Editing an antibody Fv against a DUF2507 domain-containing protein

The target is a DUF2507 domain-containing protein: MSNNNTVFPISQLTDLQSSGAGYDILRYLGLPELLGAESNTLLYFLGRNLARKFEFDSLEDIAHLFEQLGWGYLEIIKEKKETITFQLMSDALVQRLKAPIDTEFRLEAGFLAEAFQRIDNSDCECTEEINRKLFLVQFTIHRV

The starting Fv, with heavy (H:) and light (L:) chains each numbered sequentially, is: VH: QVQLQESGPGLVKPSQTLSLTCSFSGFSIDDSELSQGWIRQPSGKGLEWLAYILTDRYTNYNPSLKSRLTISKDTSKNQVSLKITSVTAADTAVYFCARATVTGISYWGQGTLVTVSS VL: DIQMTQSTSSLSASVGDRVTITCRASQRIELALAWYQQKPGKAVKLLIYYASFLESGVPSRFSGSGSGTDYTLTISSLQQEDFATYFCQQLYNKSRTFGQGTKLEIK

The predicted pose of the binder on its target:
């Protein structure tokens, strides 16, 4: 039985699937048009709000949810006192970076910042860097 | 110069726990950008990764062996250890310690043979 | 898990030959691939990372290429010291799987 203290338990995600480019069209064409000039800022805070609908006990929980959401394989590559850096890779990410669309990762950055803040118990913000040569994204969590 | 030195028992009896230690010199394993880990190679066979450790909060284990593996890091001794419980003859292999990043295993130890035999 | 297949287990060649070793992933790994050289009695060496970047100190006769599921290691002019076993490894996800290896032998 899934934990009903959250809006959307992770265990219920396994049967939710989409096919085709519907997500990509909504996410990378539709939402930016709807949200306008502030889309990057608004997507970041949307990501934070979405993360609040889940419970996280560990970094493993966060990485598992990224896989379940279809966002990719998330791995820590660096941890310092004030920052922690993650790498994200997936087939979908590679295809998006090759496609003629404006790809951003603001939603994922906000989600990760909130999720990590919940397990780290410190105020966190997240920035990202897209590596288009290697087809990956690095997220840096900043403890504030 | 970066050097990695494995230390192990050579011979272990079935059902016992295999304990391996890797000593690192030339860099500190307290470096948050580098993971340390273990790979093994049974005689005449390919390489099998076993476990990697980046920090106390992040370890990664080969899923097929996860229930039997424990990796740990002692930064004061600059050492990484691996334990494999309930060993069988299938655990006979050369064991390598490693220093890695997400791009690959930049440094490997020379390897230490462990034989599981009654 | 992602399986890595090196379909050729052994390959014979002569000094001076151009040699190509292949590696195939069971799903797309998008350049997250490394190549290693193993010689008896020697520490294993990293040759190539991110499919095509040369590790420091590796001779320029080594090169890597490929994309998606299919990757190759090429030695443009084989030298005496290049007779060894070569392994690929995927670093795309946490399983970090190795190929079975390709032994390069003197013809």
């Amino acid at each position: 039985m899934s934990n009903n203290n959250t809006v959307f338990p992770i265990s219920q995600l396994t049967d939710l699937q989409s096919s085709g480019a519907g997500y990509d069209i909504l996410r990378y064409l539709g939402l930016p048009e709807l949200l306008g000039a502030e889309s990057n800022t608004l997507l970041y805070f949307l990501g934070r709000n979405l993360a609040r609908k889940f419970e996280f006990d560990s970094l493993e929980d966060i990485a598992h949810l990224f896989e379940q959401l279809g966002w990719g394989y998330l791995e820590i590559i660096k941890e310092k006192k004030e920052t922690i850096t993650f790498q994200l890779m997936s087939d979908a990410l590679v295809q998006r970076l090759k496609a003629p669309i404006d790809t951003e990762f603001r939603l994922e950055a906000g989600f990760l910042a909130e999720a990590f803040q919940r397990i780290d118990n410190s105020d966190c913000e997240c920035t990202e860097e897209i590596n288009r040569k290697l087809f990956l994204v690095q997220f840096t969590i900043h403890r504030v | 110069q970066v050097q990695l030195q494995e230390s192990g028992p050579g011979l272990v009896k079935p059902s016992q726990t295999l304990s391996l230690t890797c000593s690192f010199s030339g860099f500190s394993i307290d470096d948050s950008e580098l993971s340390q880990g273990w790979i093994r190679q049974p005689s005449g066979k390919g390489l099998e990764w076993l476990a990697y450790i980046l920090t106390d909060r992040y370890t990664n284990y080969n899923p097929s062996l996860k229930s039997r593996l424990t990796i740990s890091k002692d930064t004061s001794k600059n050492q990484v250890s691996l334990k494999i419980t309930s060993v069988t003859a299938a655990d006979t292999a050369v064991y390598f310690c490693a220093r890695a990043t997400v791009t690959g295993i930049s440094y490997w130890g020379q390897g230490t043979l462990v034989t599981v035999s009654s | 898990d992602i399986q890595m297949t090196q379909s050729t287990s052994s390959l014979s060649a002569s000094v001076g030959d151009r040699v190509t070793i292949t590696c195939r992933a069971s799903q797309r790994i998008e350049l997250a691939l490394a190549w290693y050289q193993q010689k008896p009695g020697k520490a294993v060496k990293l040759l190539i990372y991110y499919a095509s970047f040369l590790e420091s100190g590796v001779p320029s006769r080594f090169s890597g290429s490929g994309s998606g599921t299919d990757y190759t290691l090429t030695i443009s002019s084989l030298q005496q010291e290049d007779f060894a076993t070569y392994f690929c490894q995927q670093l795309y996800n946490k399983s970090r799987t190795f190929g079975q290896g390709t032994k390069l032998e003197i013809k």

All structures and binding outcomes here are predictions from modeled complexes, not measurements.

The first candidate is L:R28M, in CDR-L1. If this edit is made, the binder is predicted to bind the target about as well as before. A positive charge gives way to a flexible, nonpolar side chain, but neither version can be placed reliably on the target, so there are no contacts to compare. The starting design stays.

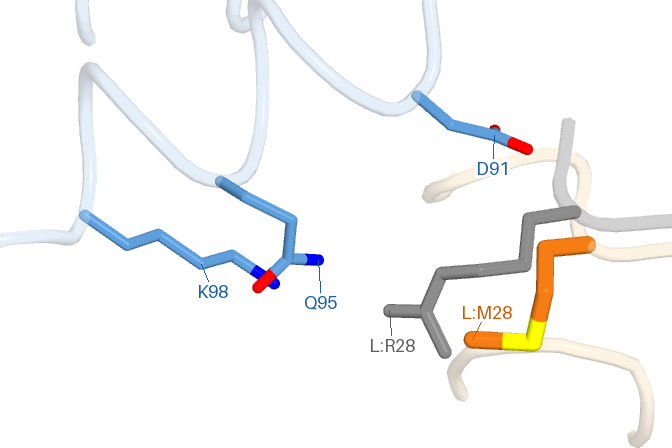
L:R28M is shown with the old side chain in gray, the new one in orange, and target Asp91, Gln95 and Lys98 in blue. These views use one predicted model apiece and draw its polar contacts as dashes; the text follows the consensus of the predictions, so the two can differ.

For L:R96K, in CDR-L3, the predicted change in binding is an increase. The Fv now takes a well-defined position, in which L:Lys96 forms a salt bridge with Glu75 on a target strand. Arginine is also positive, so charge alone cannot explain the gain; the smaller tip of lysine may fit this spot more easily. This candidate becomes the best design so far.

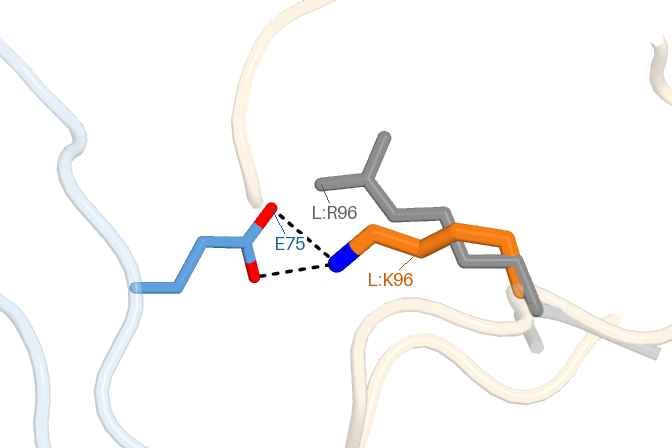
L:R96K is shown with target Glu75.

Against the target, the L:F53W form is predicted to perform on a par with the best design so far. In CDR-L2, L:Phe53 rests against target Leu134, and the larger tryptophan also reaches Lys133 in the same target loop. Touching more of the target brings no clear benefit here, and phenylalanine stays.

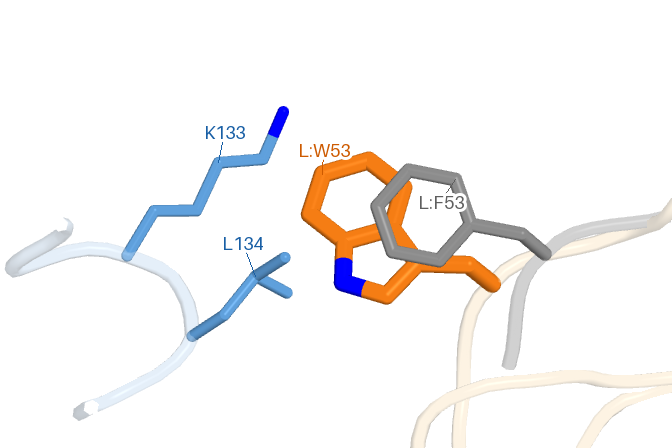
L:F53W is shown with target Lys133 and Leu134.

Computationally, the binder carrying L:L31I binds comparably to the best design so far. L:Leu31, in CDR-L1, lies against target Leu134 and Phe135, while isoleucine, equally hydrophobic but branched closer to the backbone, meets only Leu134. The contact with target Phe135 appears to matter little at this stage. The edit is not kept.

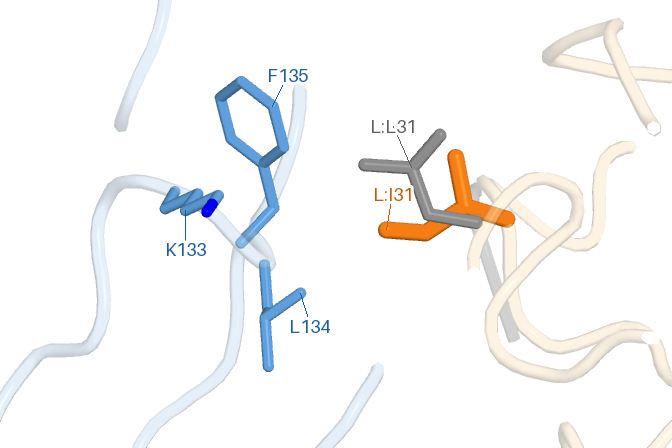
L:L31I is shown with target Lys133, Leu134 and Phe135.

For L:E30A, also in CDR-L1, the predicted verdict on binding is strongly favorable. L:Glu30 sits against Val94 on a target helix, but it also holds a negative charge close to target Asp91. Alanine only grazes target Met89, Ser90, Asp91 and Val94. With so little new contact, the large gain probably comes from ending the repulsion between the two acids. The edit joins L:R96K in the best design so far.

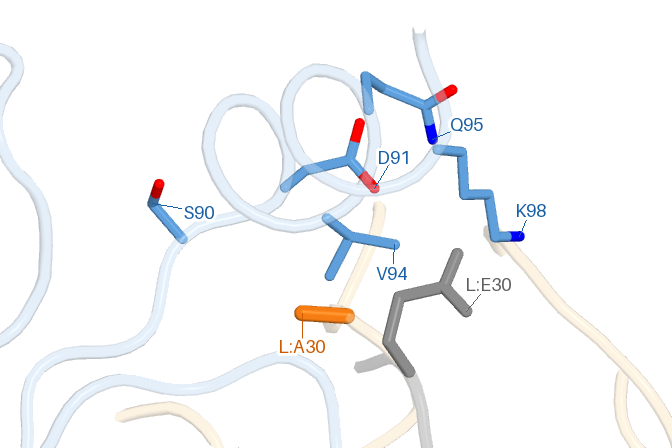
L:E30A is shown with target Ser90, Asp91, Val94, Gln95 and Lys98.

If L:R28K is made, the binder is expected to bind about equally well. In the current complex, L:Arg28 lies against target Asp91 and forms a salt bridge with it, and lysine does the same. Either long, positive side chain seems to suit this acid, so arginine remains.

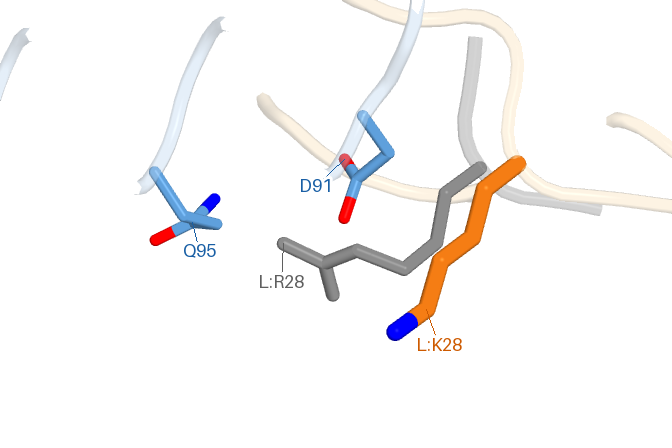
L:R28K is shown with target Asp91 and Gln95.

For H:Y58D/L:Y92N, the predicted change in binding is a large decrease. Before the edits, H:Tyr58 in CDR-H2 nestles against target Leu59, Ile76 and Glu79. L:Tyr92 in CDR-L3 contacts target Tyr73, Met89 and Ser90 and hydrogen-bonds to the backbone of Asp91. Afterward, the Fv has no dependable placement. Small polar side chains probably cannot replace these broad rings, and the new aspartate may also repel target Glu79, but the loss cannot be assigned to either edit alone. Both tyrosines stay.

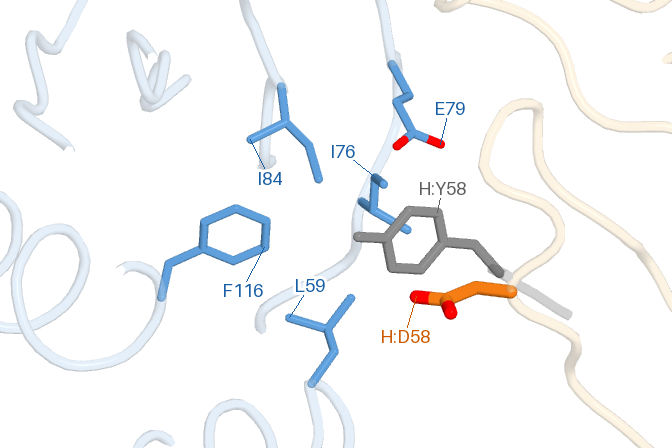
H:Y58D is laid onto the earlier design's pose, with target Leu59, Ile76, Glu79, Ile84 and Phe116.

The H:D56E form is predicted to perform level with the best design so far. This CDR-H2 position makes no lasting contact with the target as either aspartate or glutamate. Lengthening the side chain while keeping its charge apparently changes little, and the edit is set aside.

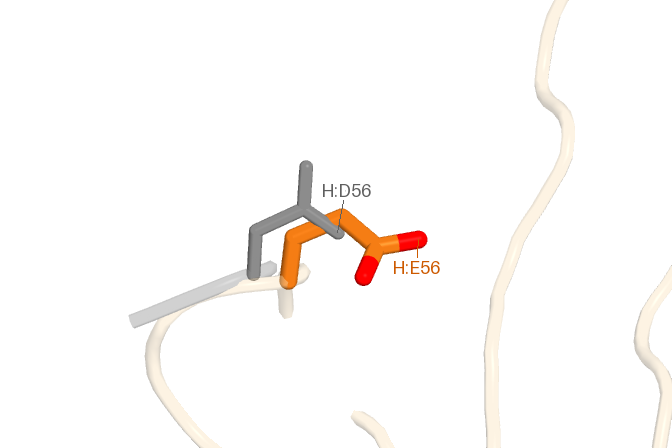
H:D56E is shown with no target residue near enough to be drawn.

Computationally, the binder carrying H:L54I binds much like the best design so far. Both side chains extend from CDR-H2 to the target strand at Ile76, Ile77 and Lys78. That surface seems to accept either shape of a medium-sized hydrophobic residue. Leucine is retained.

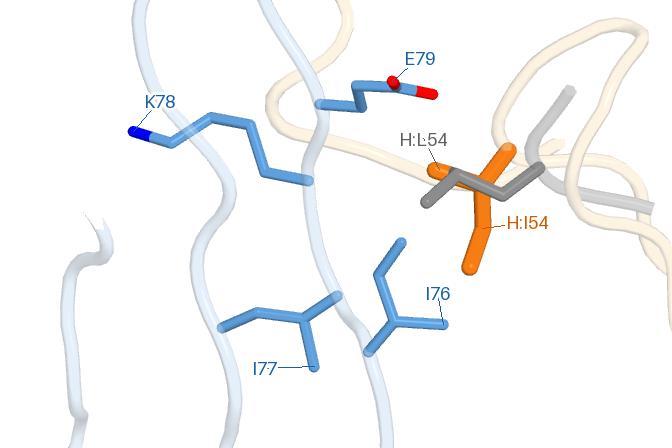
H:L54I is shown with target Ile76, Ile77, Lys78 and Glu79.

For H:Y58V/L:A30R, the predicted verdict is strongly unfavorable. H:Tyr58 covers target Leu59, Ile76 and Glu79, and L:Ala30 skims the surface around target Asp91, but with valine and arginine the model no longer settles on a complex. Valine may be too short to stand in for the ring. Arginine, though opposite in charge to target Asp91, may be too bulky for the space. Either or both could be responsible, and neither is kept.

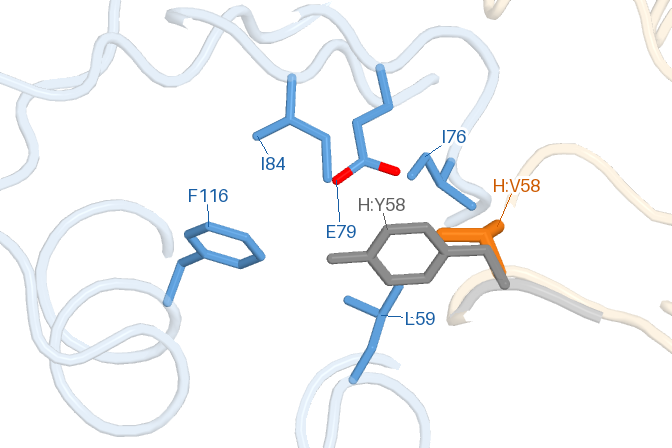
H:Y58V is laid onto the earlier design's pose, with target Leu59, Ile76, Glu79, Ile84 and Phe116.

If H:E33L is made in CDR-H1, the binder is predicted to bind worse. H:Glu33 lies along target Lys78 and forms a salt bridge with it, whereas leucine keeps the contact without the charge pairing. Elsewhere, H:Thr55 stops packing against target Glu79, and L:Tyr92 loses its hydrogen bond to the backbone of target Asp91. A new salt bridge between L:Lys94 and target Glu60 apparently does not compensate. The negative charge at H:33 seems to matter, and glutamate stays.

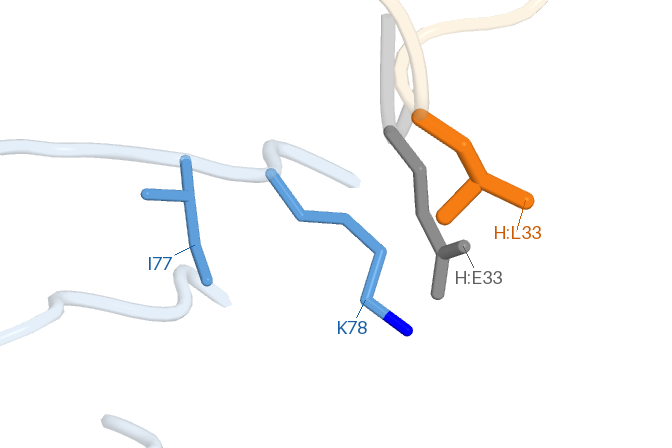
H:E33L is shown with target Ile77 and Lys78.

For L:F53Y/L:K94I, essentially no change in binding is predicted. L:Phe53 now touches target Lys133 and Leu134; tyrosine keeps the Leu134 contact and hydrogen-bonds to the Lys133 backbone. In CDR-L3, L:Lys94 only brushes target Glu60, and isoleucine finds no steady partner. The edits may each be neutral or may offset one another. Neither is carried forward.

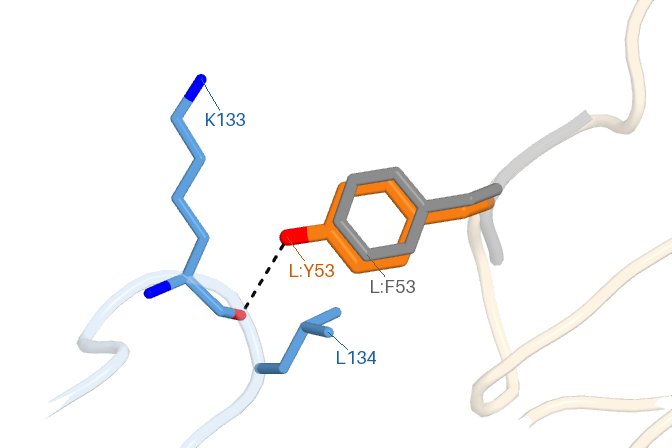
L:F53Y is shown with target Lys133 and Leu134.

Against the target, the L:L91Q form is predicted to match the best design so far. Leucine and glutamine at this CDR-L3 position both make only glancing contact with target Met89, which may be why going from nonpolar to polar has so little effect. Leucine stays.

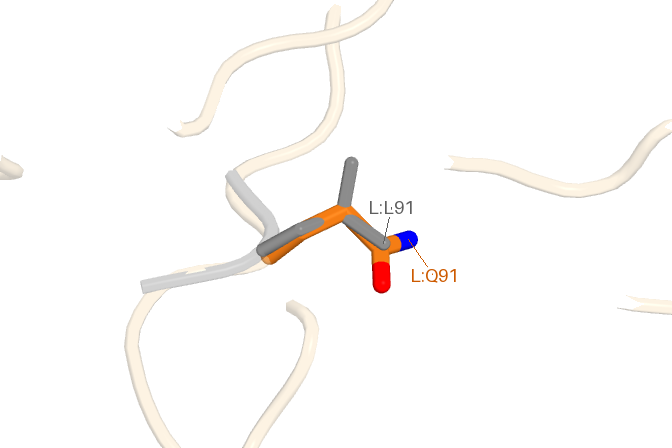
L:L91Q is shown with no target residue near enough to be drawn.

Computationally, the binder carrying L:F53H/L:N93G binds more favorably than the best design so far. L:His53 gives up phenylalanine's contact with target Leu134, but stays against Lys133 and hydrogen-bonds to its backbone. In CDR-L3, L:Asn93 rests on target Tyr73, while glycine only lightly touches Tyr73 and Glu75. Elsewhere, L:Leu31 gains contact with target Val94, and L:Tyr92 loses its hydrogen bond to the backbone of target Asp91.

The histidine's hydrogen bond may help, although tyrosine makes a similar one in a candidate with no net gain. Glycine may instead let CDR-L3 settle more comfortably. Neither edit is tested alone, so the credit belongs to the pair, and both enter the best design so far.

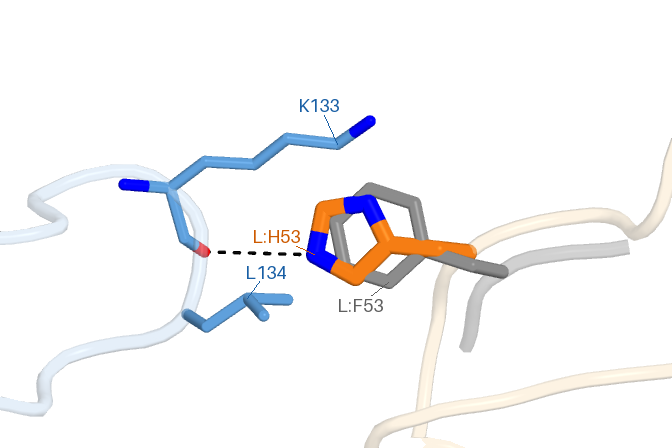
L:F53H is shown with target Lys133 and Leu134.

For L:Y50L/L:K96A, the predicted verdict is strongly unfavorable. L:Tyr50 in CDR-L2 spans a hydrophobic patch of target Met89, Leu134 and Leu136, of which leucine reaches only Leu134. Alanine at L:96 loses the salt bridge to target Glu75 and makes no stable contact in its place. H:Arg57 no longer sits near the like charge of target Arg143, but any relief seems far outweighed. Reduced packing and the lost bridge are both plausible causes, in unknown shares. The edits are dropped.

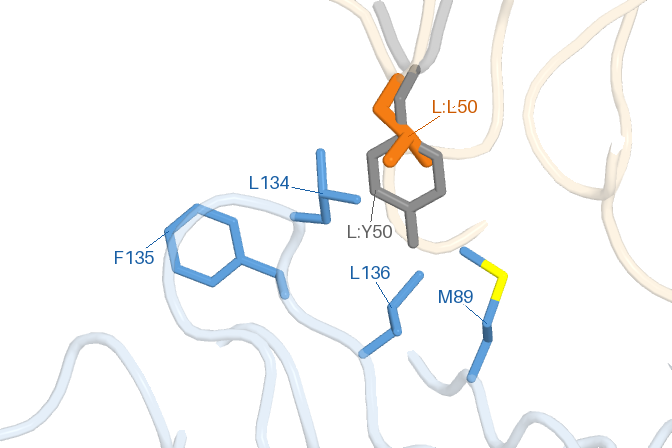
L:Y50L is shown with target Met89, Leu134, Phe135 and Leu136.

If H:Y52K is made in CDR-H2, the binder is expected to bind about as well as the best design so far. The tyrosine's hydrogen bond to target Glu75 becomes a salt bridge, and H:Arg57 is no longer close to target Arg143. Both changes look helpful, so the contacts do not explain the tie. One possibility is that target Glu75, already paired with L:Lys96, gains little from another positive partner. Tyrosine stays.

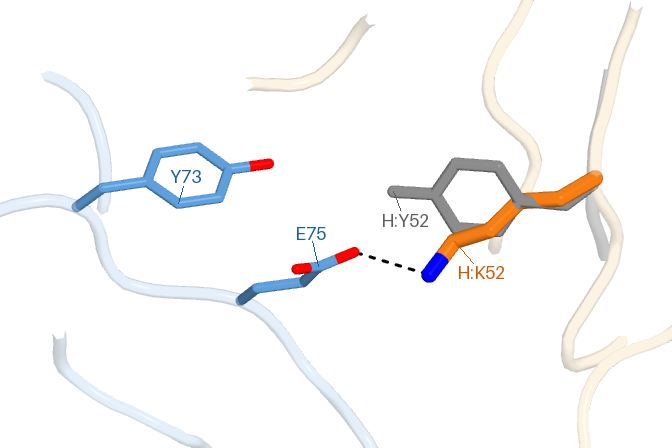
H:Y52K is shown with target Tyr73 and Glu75.

The best design overall carries L:E30A/L:F53H/L:N93G/L:R96K and is predicted to bind far better than the start, with a confidently modeled interface. Its sequence is: VH: QVQLQESGPGLVKPSQTLSLTCSFSGFSIDDSELSQGWIRQPSGKGLEWLAYILTDRYTNYNPSLKSRLTISKDTSKNQVSLKITSVTAADTAVYFCARATVTGISYWGQGTLVTVSS VL: DIQMTQSTSSLSASVGDRVTITCRASQRIALALAWYQQKPGKAVKLLIYYASHLESGVPSRFSGSGSGTDYTLTISSLQQEDFATYFCQQLYGKSKTFGQGTKLEIK

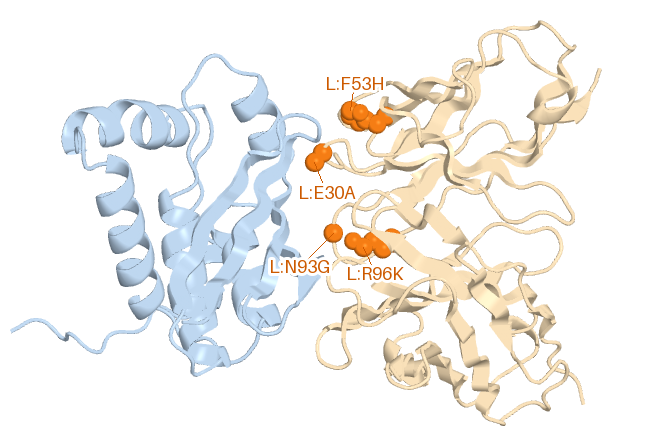
The whole final complex is shown with the target in pale blue, the binder in pale orange, and the side chains that differ from the start as orange spheres.

The predictions favor a binder that complements this target's charges. That means lysine at L:96 facing target Glu75, glutamate at H:33 facing target Lys78, and arginine or lysine at L:28 facing target Asp91. At L:30, small, neutral alanine is much preferred to glutamate. The final model also pairs target Glu79 with H:Arg57 and H:Thr55, though no candidate edits those positions.

Around these charges, the predictions favor keeping broad aromatic contacts: H:Tyr58 on target Leu59 and Ile76, L:Tyr92 on target Tyr73 and Met89, and L:Tyr50 on target Met89, Leu134 and Leu136. The evidence for each comes from paired edits, as does the preference for histidine at L:53 together with glycine at L:93. Leucine and isoleucine serve about equally at H:54 and L:31, as do tyrosine and lysine at H:52, while H:56 and L:91 tolerate the edits tried.

The changes to avoid, according to the predictions, are placing an acid beside target Asp91, removing the charged partners of target Lys78 or Glu75, and shrinking the tyrosines that cover the hydrophobic patches. An extra contact or salt bridge does not by itself ensure better predicted binding.